The target is a bacterial integron gene cassette protein. The site in question combines an exposed β-strand with the helices and loops on either side of it.

Target sequence: MRHLGKLRHTMSPKQDRYVLRLAWYDEEQWQLLCALVPDRGELDDTYEQWQQSARQAVREIESSGRKVERVSVNVLAMSEWCRERRVPLTGSARAEYVAQLTHGPRSGGA

Starting minibinder sequence: QKEREERRKRKRRIIRKFEDPGFVVIIIIEEDEEGDKEISIFIDLSSHEPSEEAMEFLNFLFNGEPSLEEFEEFLERFERRR

The two are predicted to dock like this:
């Protein structure tokens, strides 16, 4: 009954935290994505295929004890963001967009 | 004052990217002044058939509880293989 979980968590590695975030599309946003991206051939054929695979990935990650945050994407807003940066709406730009939603500077308050 | 303090307390950032067709991962490692680290992982999975390298990365995450050192070593090996 002694400090079981405390010893491992207080001594070192549990000061590190993992936060996993996954770009998430509902059906409407998936359809918009398919219409707008230059890399459509790399996307799944249907929303259902993508959704099943993405949900499976979430289940696998969460079964390992990690928490996954599904970040809902507004595809038109993402497309505008890419246009301002003069980059195509590829997987790289999509991941960067999601990162800036949660780690970018918040311009409104400051 | 507060806004300046928030900017000055900004964590150190290291950004890594793994890019594969239909699967992109961005990793942001932030370290505060006390040395505590937060690893943020952003995934764009848009294909149901990720490459072998992407599956290896997902399996690494699925194994649970990699230490920060194990995670950094994994990323370095991944980058060297590309």
């Amino acid at each position: 009954m002694r400090h079981l979980g405390k010893l491992r968590h207080t001594m070192s590695p549990k000061q590190d935290r993992y936060v996993l975030r996954l770009a998430w599309y509902d059906e409407e946003q998936w359809q918009l994505l398919c219409a707008l991206v230059p890399d459509r051939g790399e996307l799944d054929d249907t929303y259902e295929q993508w959704q099943q695979s993405a949900r499976q990935a979430v289940r696998e990650i969460e079964s390992s004890g990690r928490k996954v945050e599904r970040v809902s994407v507004n595809v038109l807003a993402m497309s505008e963001w890419c246009r301002e940066r003069r980059v195509p709406l590829t997987g790289s730009a999509r991941a960067e967009y999601v990162a800036q939603l949660t780690h970018g500077p918040r311009s409104g308050g400051a | 004052q507060k806004e300046r303090e928030e900017r000055r307390k900004r964590k150190r950032r290291i950004i890594r990217k793994f890019e594969d067709p239909g699967f992109v991962v961005i990793i942001i490692i932030e370290e505060d002044e006390e040395g505590d680290k937060e690893i943020s992982i952003f995934i764009d999975l848009s294909s149901h058939e990720p490459s072998e390298e992407a599956m290896e990365f997902l399996n690494f995450l699925f194994n649970g509880e990699p230490s920060l050192e194990e995670f950094e070593e994994f990323l370095e090996r991944f980058e060297r293989r590309r």

All structures and binding effects described here are computed, and none has been measured.

At the start, the binder's third strand pairs with the target's backbone from Arg17 to Ala23. The binder's sheet rests against the target helix carrying Ala95 and Ala99, its second helix reaches target Ile61, and the loop after its third strand holds target Asp44. Each step is compared with the working design, the best one so far.

The first step, K37R/L58W, is predicted to improve binding. Binder Leu58 has no stable contact, whereas the larger Trp58 reaches target Ala57. Arg37 only grazes target Arg17, where Lys37 made a backbone hydrogen bond. The added nonpolar contact is a plausible source of the gain, though neither substitution is tested alone. Both enter the working design.

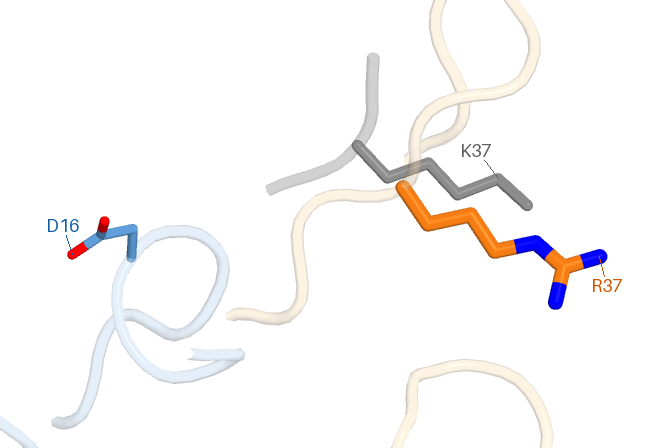
K37R beside target Asp16, with the old side chain in gray, the new one in orange and target residues in blue. Throughout, dashed lines are the polar contacts of just the one model drawn; the description keeps to bonds found in a majority of the models.

With I28S/E30F, predicted binding stays about the same. Shrinking binder Ile28 to serine removes its packing against target His103, and Phe30 merely brushes target Thr102. A salt bridge appears between binder Arg37 and target Asp16, which may offset the loss. The pair is not kept.

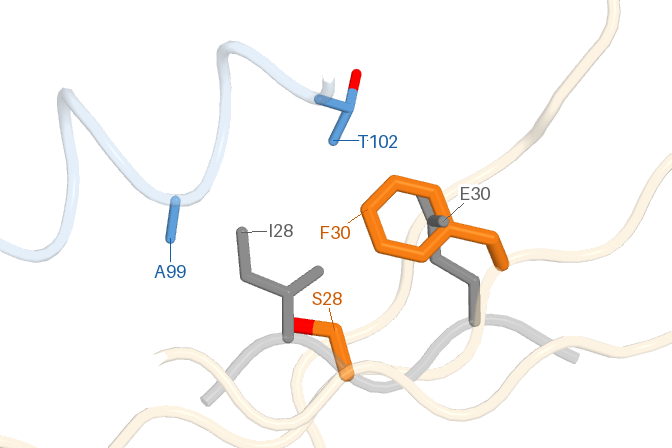
I28S/E30F near target Ala99 and Thr102, with the old binder superimposed on the new pose.

I43K/D44W/L61K is predicted to impair binding severely. The binder can no longer be placed reliably, so there are no new contacts to read. In the working design, Ile43 pairs with the target strand and lies against target Leu22, binder Asp44 bonds to target Tyr25 and Arg94, and Leu61 makes a backbone hydrogen bond to target Arg66. Burying a lysine beside target Leu22 would be costly, but any of the three substitutions could contribute.

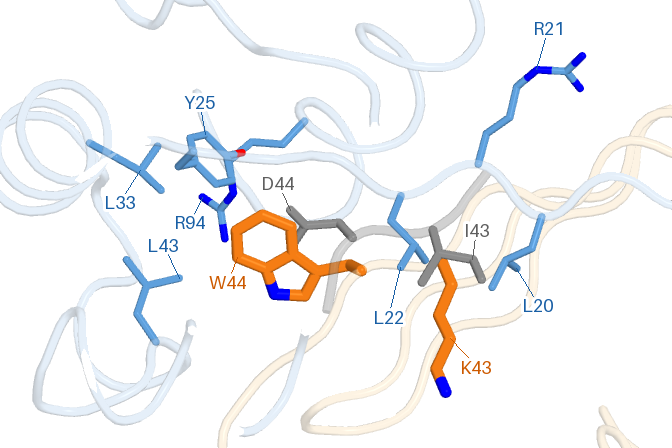
I43K/D44W with target Leu20, Arg21, Leu22, Tyr25 and Arg94.

Next comes R13N/S67W, with no appreciable effect on predicted binding. Binder Arg13 only skims target His103, and Asn13 makes no lasting contact. Trp67, like the loop serine it replaces, stays at the fringe of the site, near target Tyr18 and Arg66. Its large ring seems to find little to bury itself against, and the working design stands.

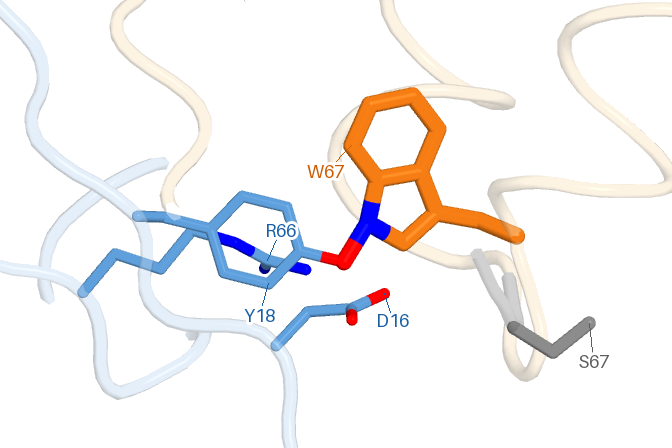
S67W near target Asp16, Tyr18 and Arg66, with the old binder superimposed on the new pose.

S46N/H48Y/L68F also leaves predicted binding essentially unchanged. Binder Asn46 keeps the serine's loop contacts and adds a hydrogen bond to target Arg94. Tyr48 gives up the histidine's hold on target Asp44, instead touching target Ser53 and bonding to Glu60. Binder Phe68 loses the leucine's contact with target Arg17. This looks like an even trade, and it is not adopted.

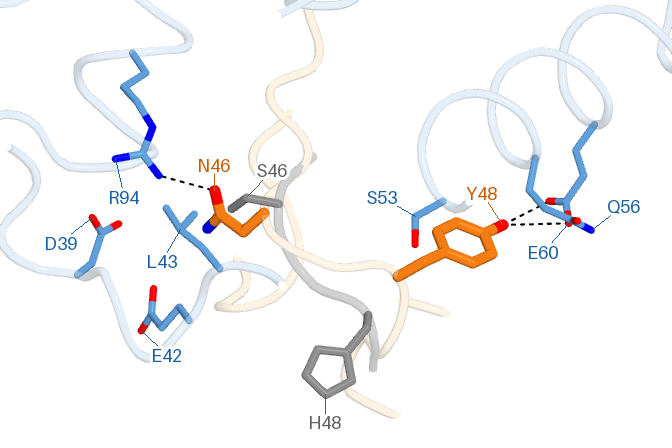
S46N/H48Y with target Glu42, Leu43, Ser53, Glu60 and Arg94.

E19L/E69L is predicted to impair binding. Binder Leu19 settles against target Ser92, which the glutamate hardly reached, while position 69 stays out of contact. Elsewhere, binder Ile28 loses target His103, and binder Asp44 packs less against target Arg94 and Ala95. The local contacts do not explain the decline, although greasy side chains may simply suit these polar or exposed spots poorly.

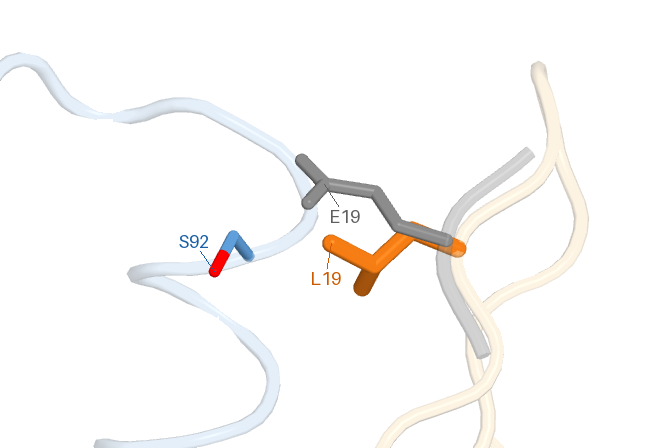
E19L beside target Ser92.

The step I39W/I41V/S46Y is likewise predicted to impair binding. Binder Trp39 still lies on target Tyr18 but loses the isoleucine's backbone bond to target Arg17. Val41 and Tyr46 keep their predecessors' contacts, while the salt bridge from binder Asp44 to target Arg94 disappears. Isoleucine is β-branched and favors strands, so a bulky replacement may loosen the pairing; crowding by Tyr46 is another possibility.

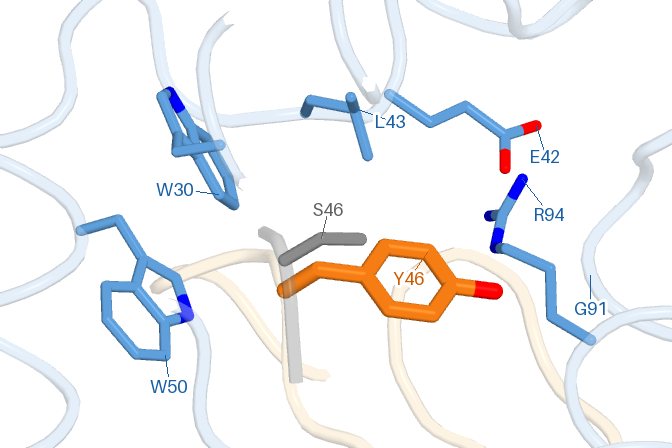
S46Y with target Trp30, Glu42, Leu43, Trp50 and Arg94.

For K17H/F42W/L61W, the prediction is again impaired binding. Binder Lys17 bonds to target Ser92 and forms a salt bridge with Glu96, and the shorter, mostly neutral histidine does neither. Binder Trp42 trades the phenylalanine's contacts with target Ala99 and His103 for Val71 and Thr102. Trp61 gains packing on target Tyr18 and Leu20 but loses the backbone bond to Arg66. The extra aromatic surface apparently fails to repay these losses.

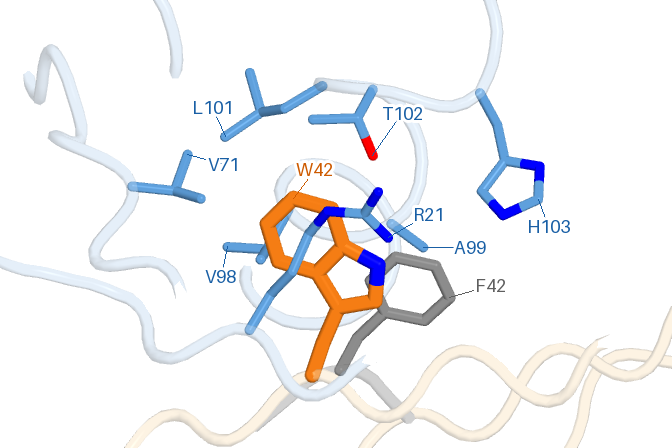
F42W with target Arg21, Val71, Val98, Ala99, Thr102 and His103.

R13H/L45V is predicted to impair binding as well. Binder His13 loses a marginal contact with target His103, much as Asn13 did without apparent harm. That points toward position 45, at the end of the binder's pairing strand. Valine keeps the backbone bond to target Trp50, but may fill the space near target Leu22 and Ala54 less well than leucine.

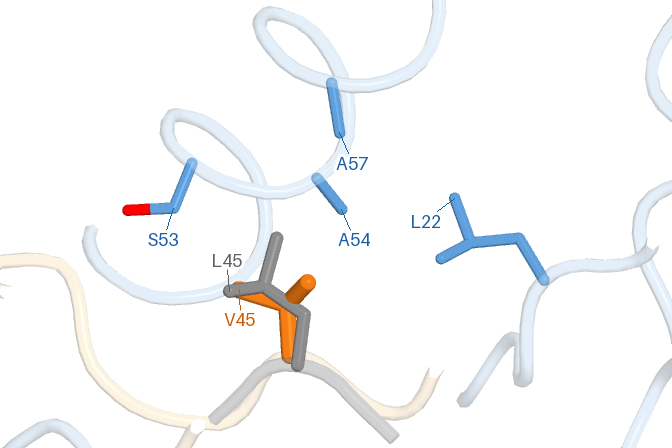
L45V with target Leu22, Ser53, Ala54 and Ala57.

Predicted binding holds roughly level with E19T/I39V/E65M. Binder Val39 preserves both of the isoleucine's backbone links and its contact with target Tyr18, consistent with a preference for β-branched residues here. Thr19 remains marginal at target Ser92. Met65 adds packing on target Tyr18 and Arg66, while binder Lys17 loses its bond to target Ser92. None is carried forward.

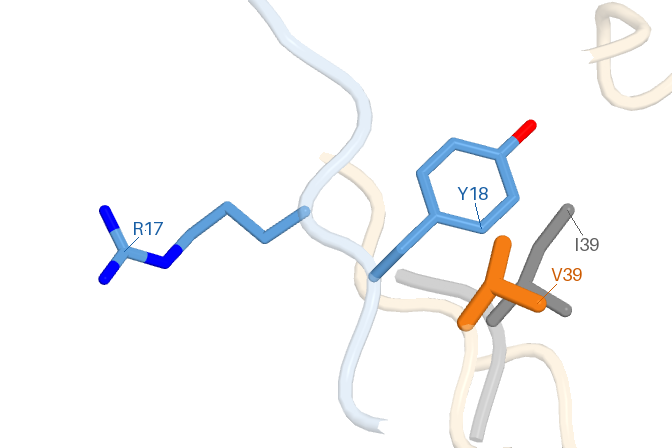
I39V beside target Arg17 and Tyr18.

L61F/F62L/F71L makes little difference to predicted binding. In the binder's second helix, Phe61 adds packing on target Tyr18, Leu20 and Arg66. Leu62 keeps the old ring's contact with target Ile61 and also reaches Glu60, while binder position 71 stays clear of the target. This patch seems to accept several hydrophobic arrangements, and the working design is unchanged.

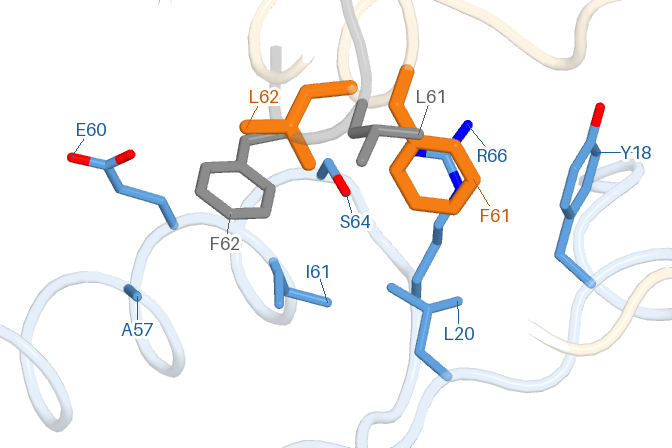
L61F/F62L with target Tyr18, Leu20, Glu60, Ile61 and Arg66.

G22R/S40T/F42Y is predicted to improve binding. Binder Gly22 has no side chain to offer target Glu42, whereas Arg22 lies against it and forms a salt bridge. Thr40 exchanges the serine's hydrogen bond to target His103 for packing on Val19 and His103. Binder Tyr42 retains the phenylalanine's contacts and adds hydrogen bonds to target Arg21 and His103, polar partners that suit a hydroxyl. Any of these could help, and all three join the working design.

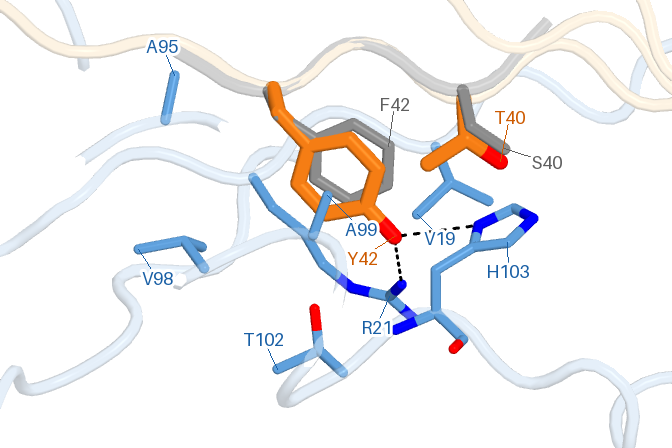
S40T/F42Y with target Val19, Arg21, Val98, Ala99 and His103.

K11N/Y42V has about a neutral effect on predicted binding. Binder position 11 is off the interface either way. Val42 loses the tyrosine's contacts with target Arg21 and His103, hydrogen bonds included, yet still packs on Val98 and Ala99. This suggests that the nonpolar contact is sufficient, and cautions against crediting the previous gain to the hydroxyl. The working design keeps Tyr42.

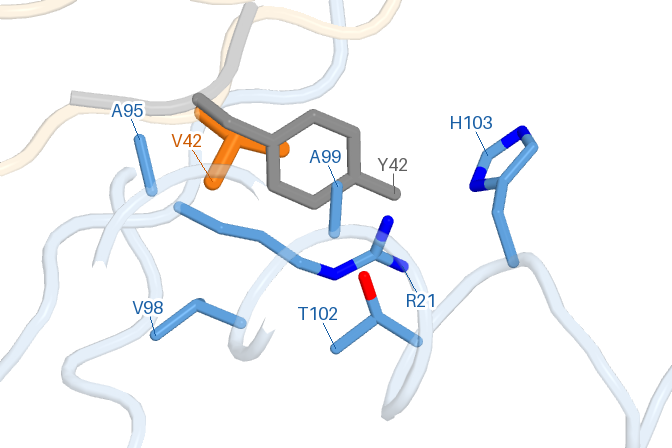
Y42V with target Arg21, Val98, Ala99 and His103.

R37L/N63K does not shift predicted binding much either. Binder Leu37, like the arginine, only grazes target Arg17, and Lys63 loses the asparagine's faint contact with target Glu60. Neither original side chain appears to contribute much in this pose, and the pair is set aside.

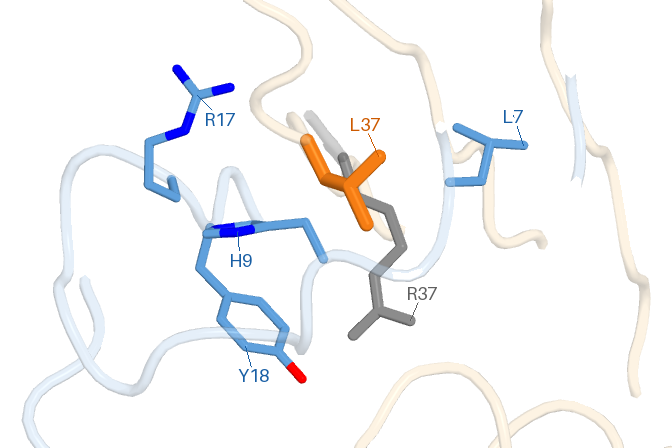
R37L near target Leu7, His9, Arg17 and Tyr18.

R37Q/F62I is predicted to improve binding. Binder Gln37 turns a glancing contact with target Arg17 into a hydrogen bond involving the backbone. Ile62 keeps the backbone bond to target Arg66 and packs on Glu60, where the phenylalanine touched Leu20 and Ile61. A firmer strand end or a better-seated helix could be responsible, but the contacts do not settle it. Both substitutions are kept.

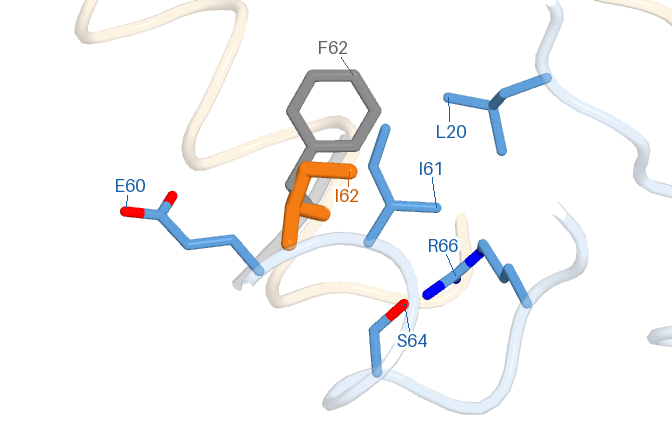
F62I with target Leu20, Glu60, Ile61, Ser64 and Arg66.

Y42F/L45F is predicted to impair binding sharply. Binder Phe42 loses the tyrosine's hydrogen bonds but retains its packing. Phe45 keeps the backbone bond to target Trp50 and touches Leu22 and Ala57, where the leucine touched Ala54. Since even valine was tolerated at binder position 42, Phe45 is the likelier cause. Taken with the step containing L45V, this suggests a snug space that fits leucine.

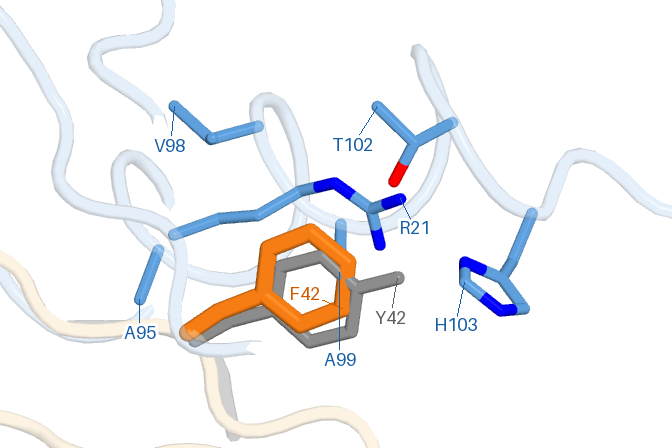
Y42F with target Arg21, Val98, Ala99, Thr102 and His103.

Q37R/D44F/W58K is predicted to improve binding. Binder Arg37 now pairs with the backbone of target Gln15 and Arg17 and forms a salt bridge with Asp16, as binder Glu38 does with target Arg17. Binder Phe44 surrenders the aspartate's bonds to target Tyr25 and Arg94, and packs on Ala23, Ala95 and Val98. A ring plausibly suits that nonpolar patch better than a carboxylate, which is costly to strip of water. Lys58 loses the tryptophan's contacts with target Ala57, Glu60 and Ile61, so these are dispensable in this combination. All three are carried forward.

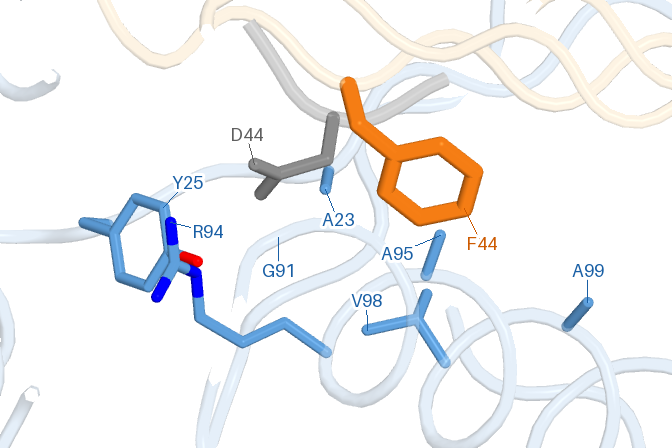
D44F with target Ala23, Tyr25, Arg94, Ala95 and Val98.

R8K/R10I/H48P is predicted to impair binding greatly. Binder positions 8 and 10 have no lasting target contact before or after. His48 holds target Asp44 through both backbone and side chain, whereas Pro48 scarcely reaches it. Tyrosine also lost that hold, but found other partners and did no evident harm. Proline gains none, lacks a backbone NH and restricts the loop, which probably explains the difference.

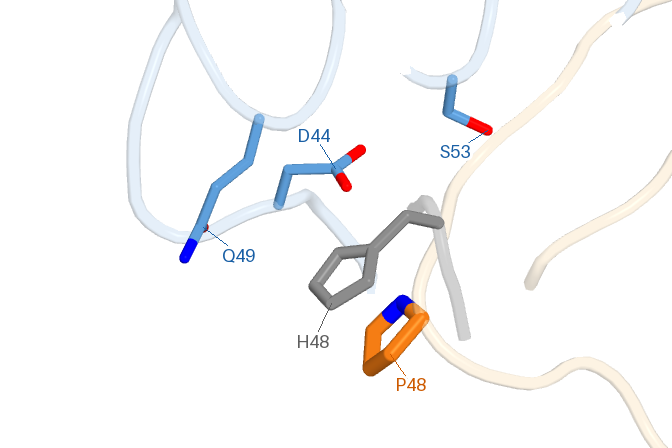
H48P with target Asp44, Gln49 and Ser53.

The best design overall is the one produced by Q37R/D44F/W58K. It differs from the start by G22R/K37R/S40T/F42Y/D44F/L58K/F62I, has a confidently modelled interface and is predicted to bind far better.

Final sequence: QKEREERRKRKRRIIRKFEDPRFVVIIIIEEDEEGDREITIYIFLSSHEPSEEAMEFKNFLINGEPSLEEFEEFLERFERRR

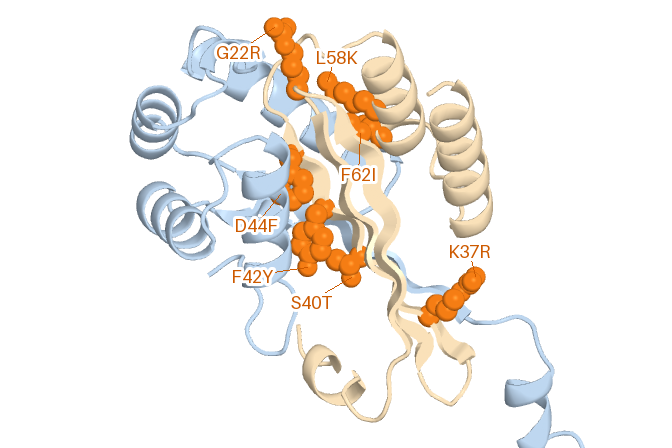
The final complex, with the target in pale blue, the binder in pale orange and side chains that differ from the start as orange spheres.

For this target, the predictions favor a binder strand, here positions 37 to 43, paired with the target backbone from Gln15 to Ala23. They favor β-branched hydrophobic residues at binder positions 39, 41 and 43, leucine at 45, and phenylalanine at 44 over target Ala23, Ala95 and Val98. Binder position 42 accepts tyrosine or valine against the same target helix, and a hydrophobic residue at 62, best isoleucine, meets the helix carrying target Ile61.

Around that core, the favored design sets binder Lys17, Arg22 and Arg37 against target Glu96, Glu42 and Asp16, and uses His48 to hold target Asp44. Because the substitutions came in groups, the warnings are inferences: avoid a charge at binder position 43, tryptophan at 39 or 42, a smaller or bulkier residue at 45, proline at 48 and the loss of Lys17.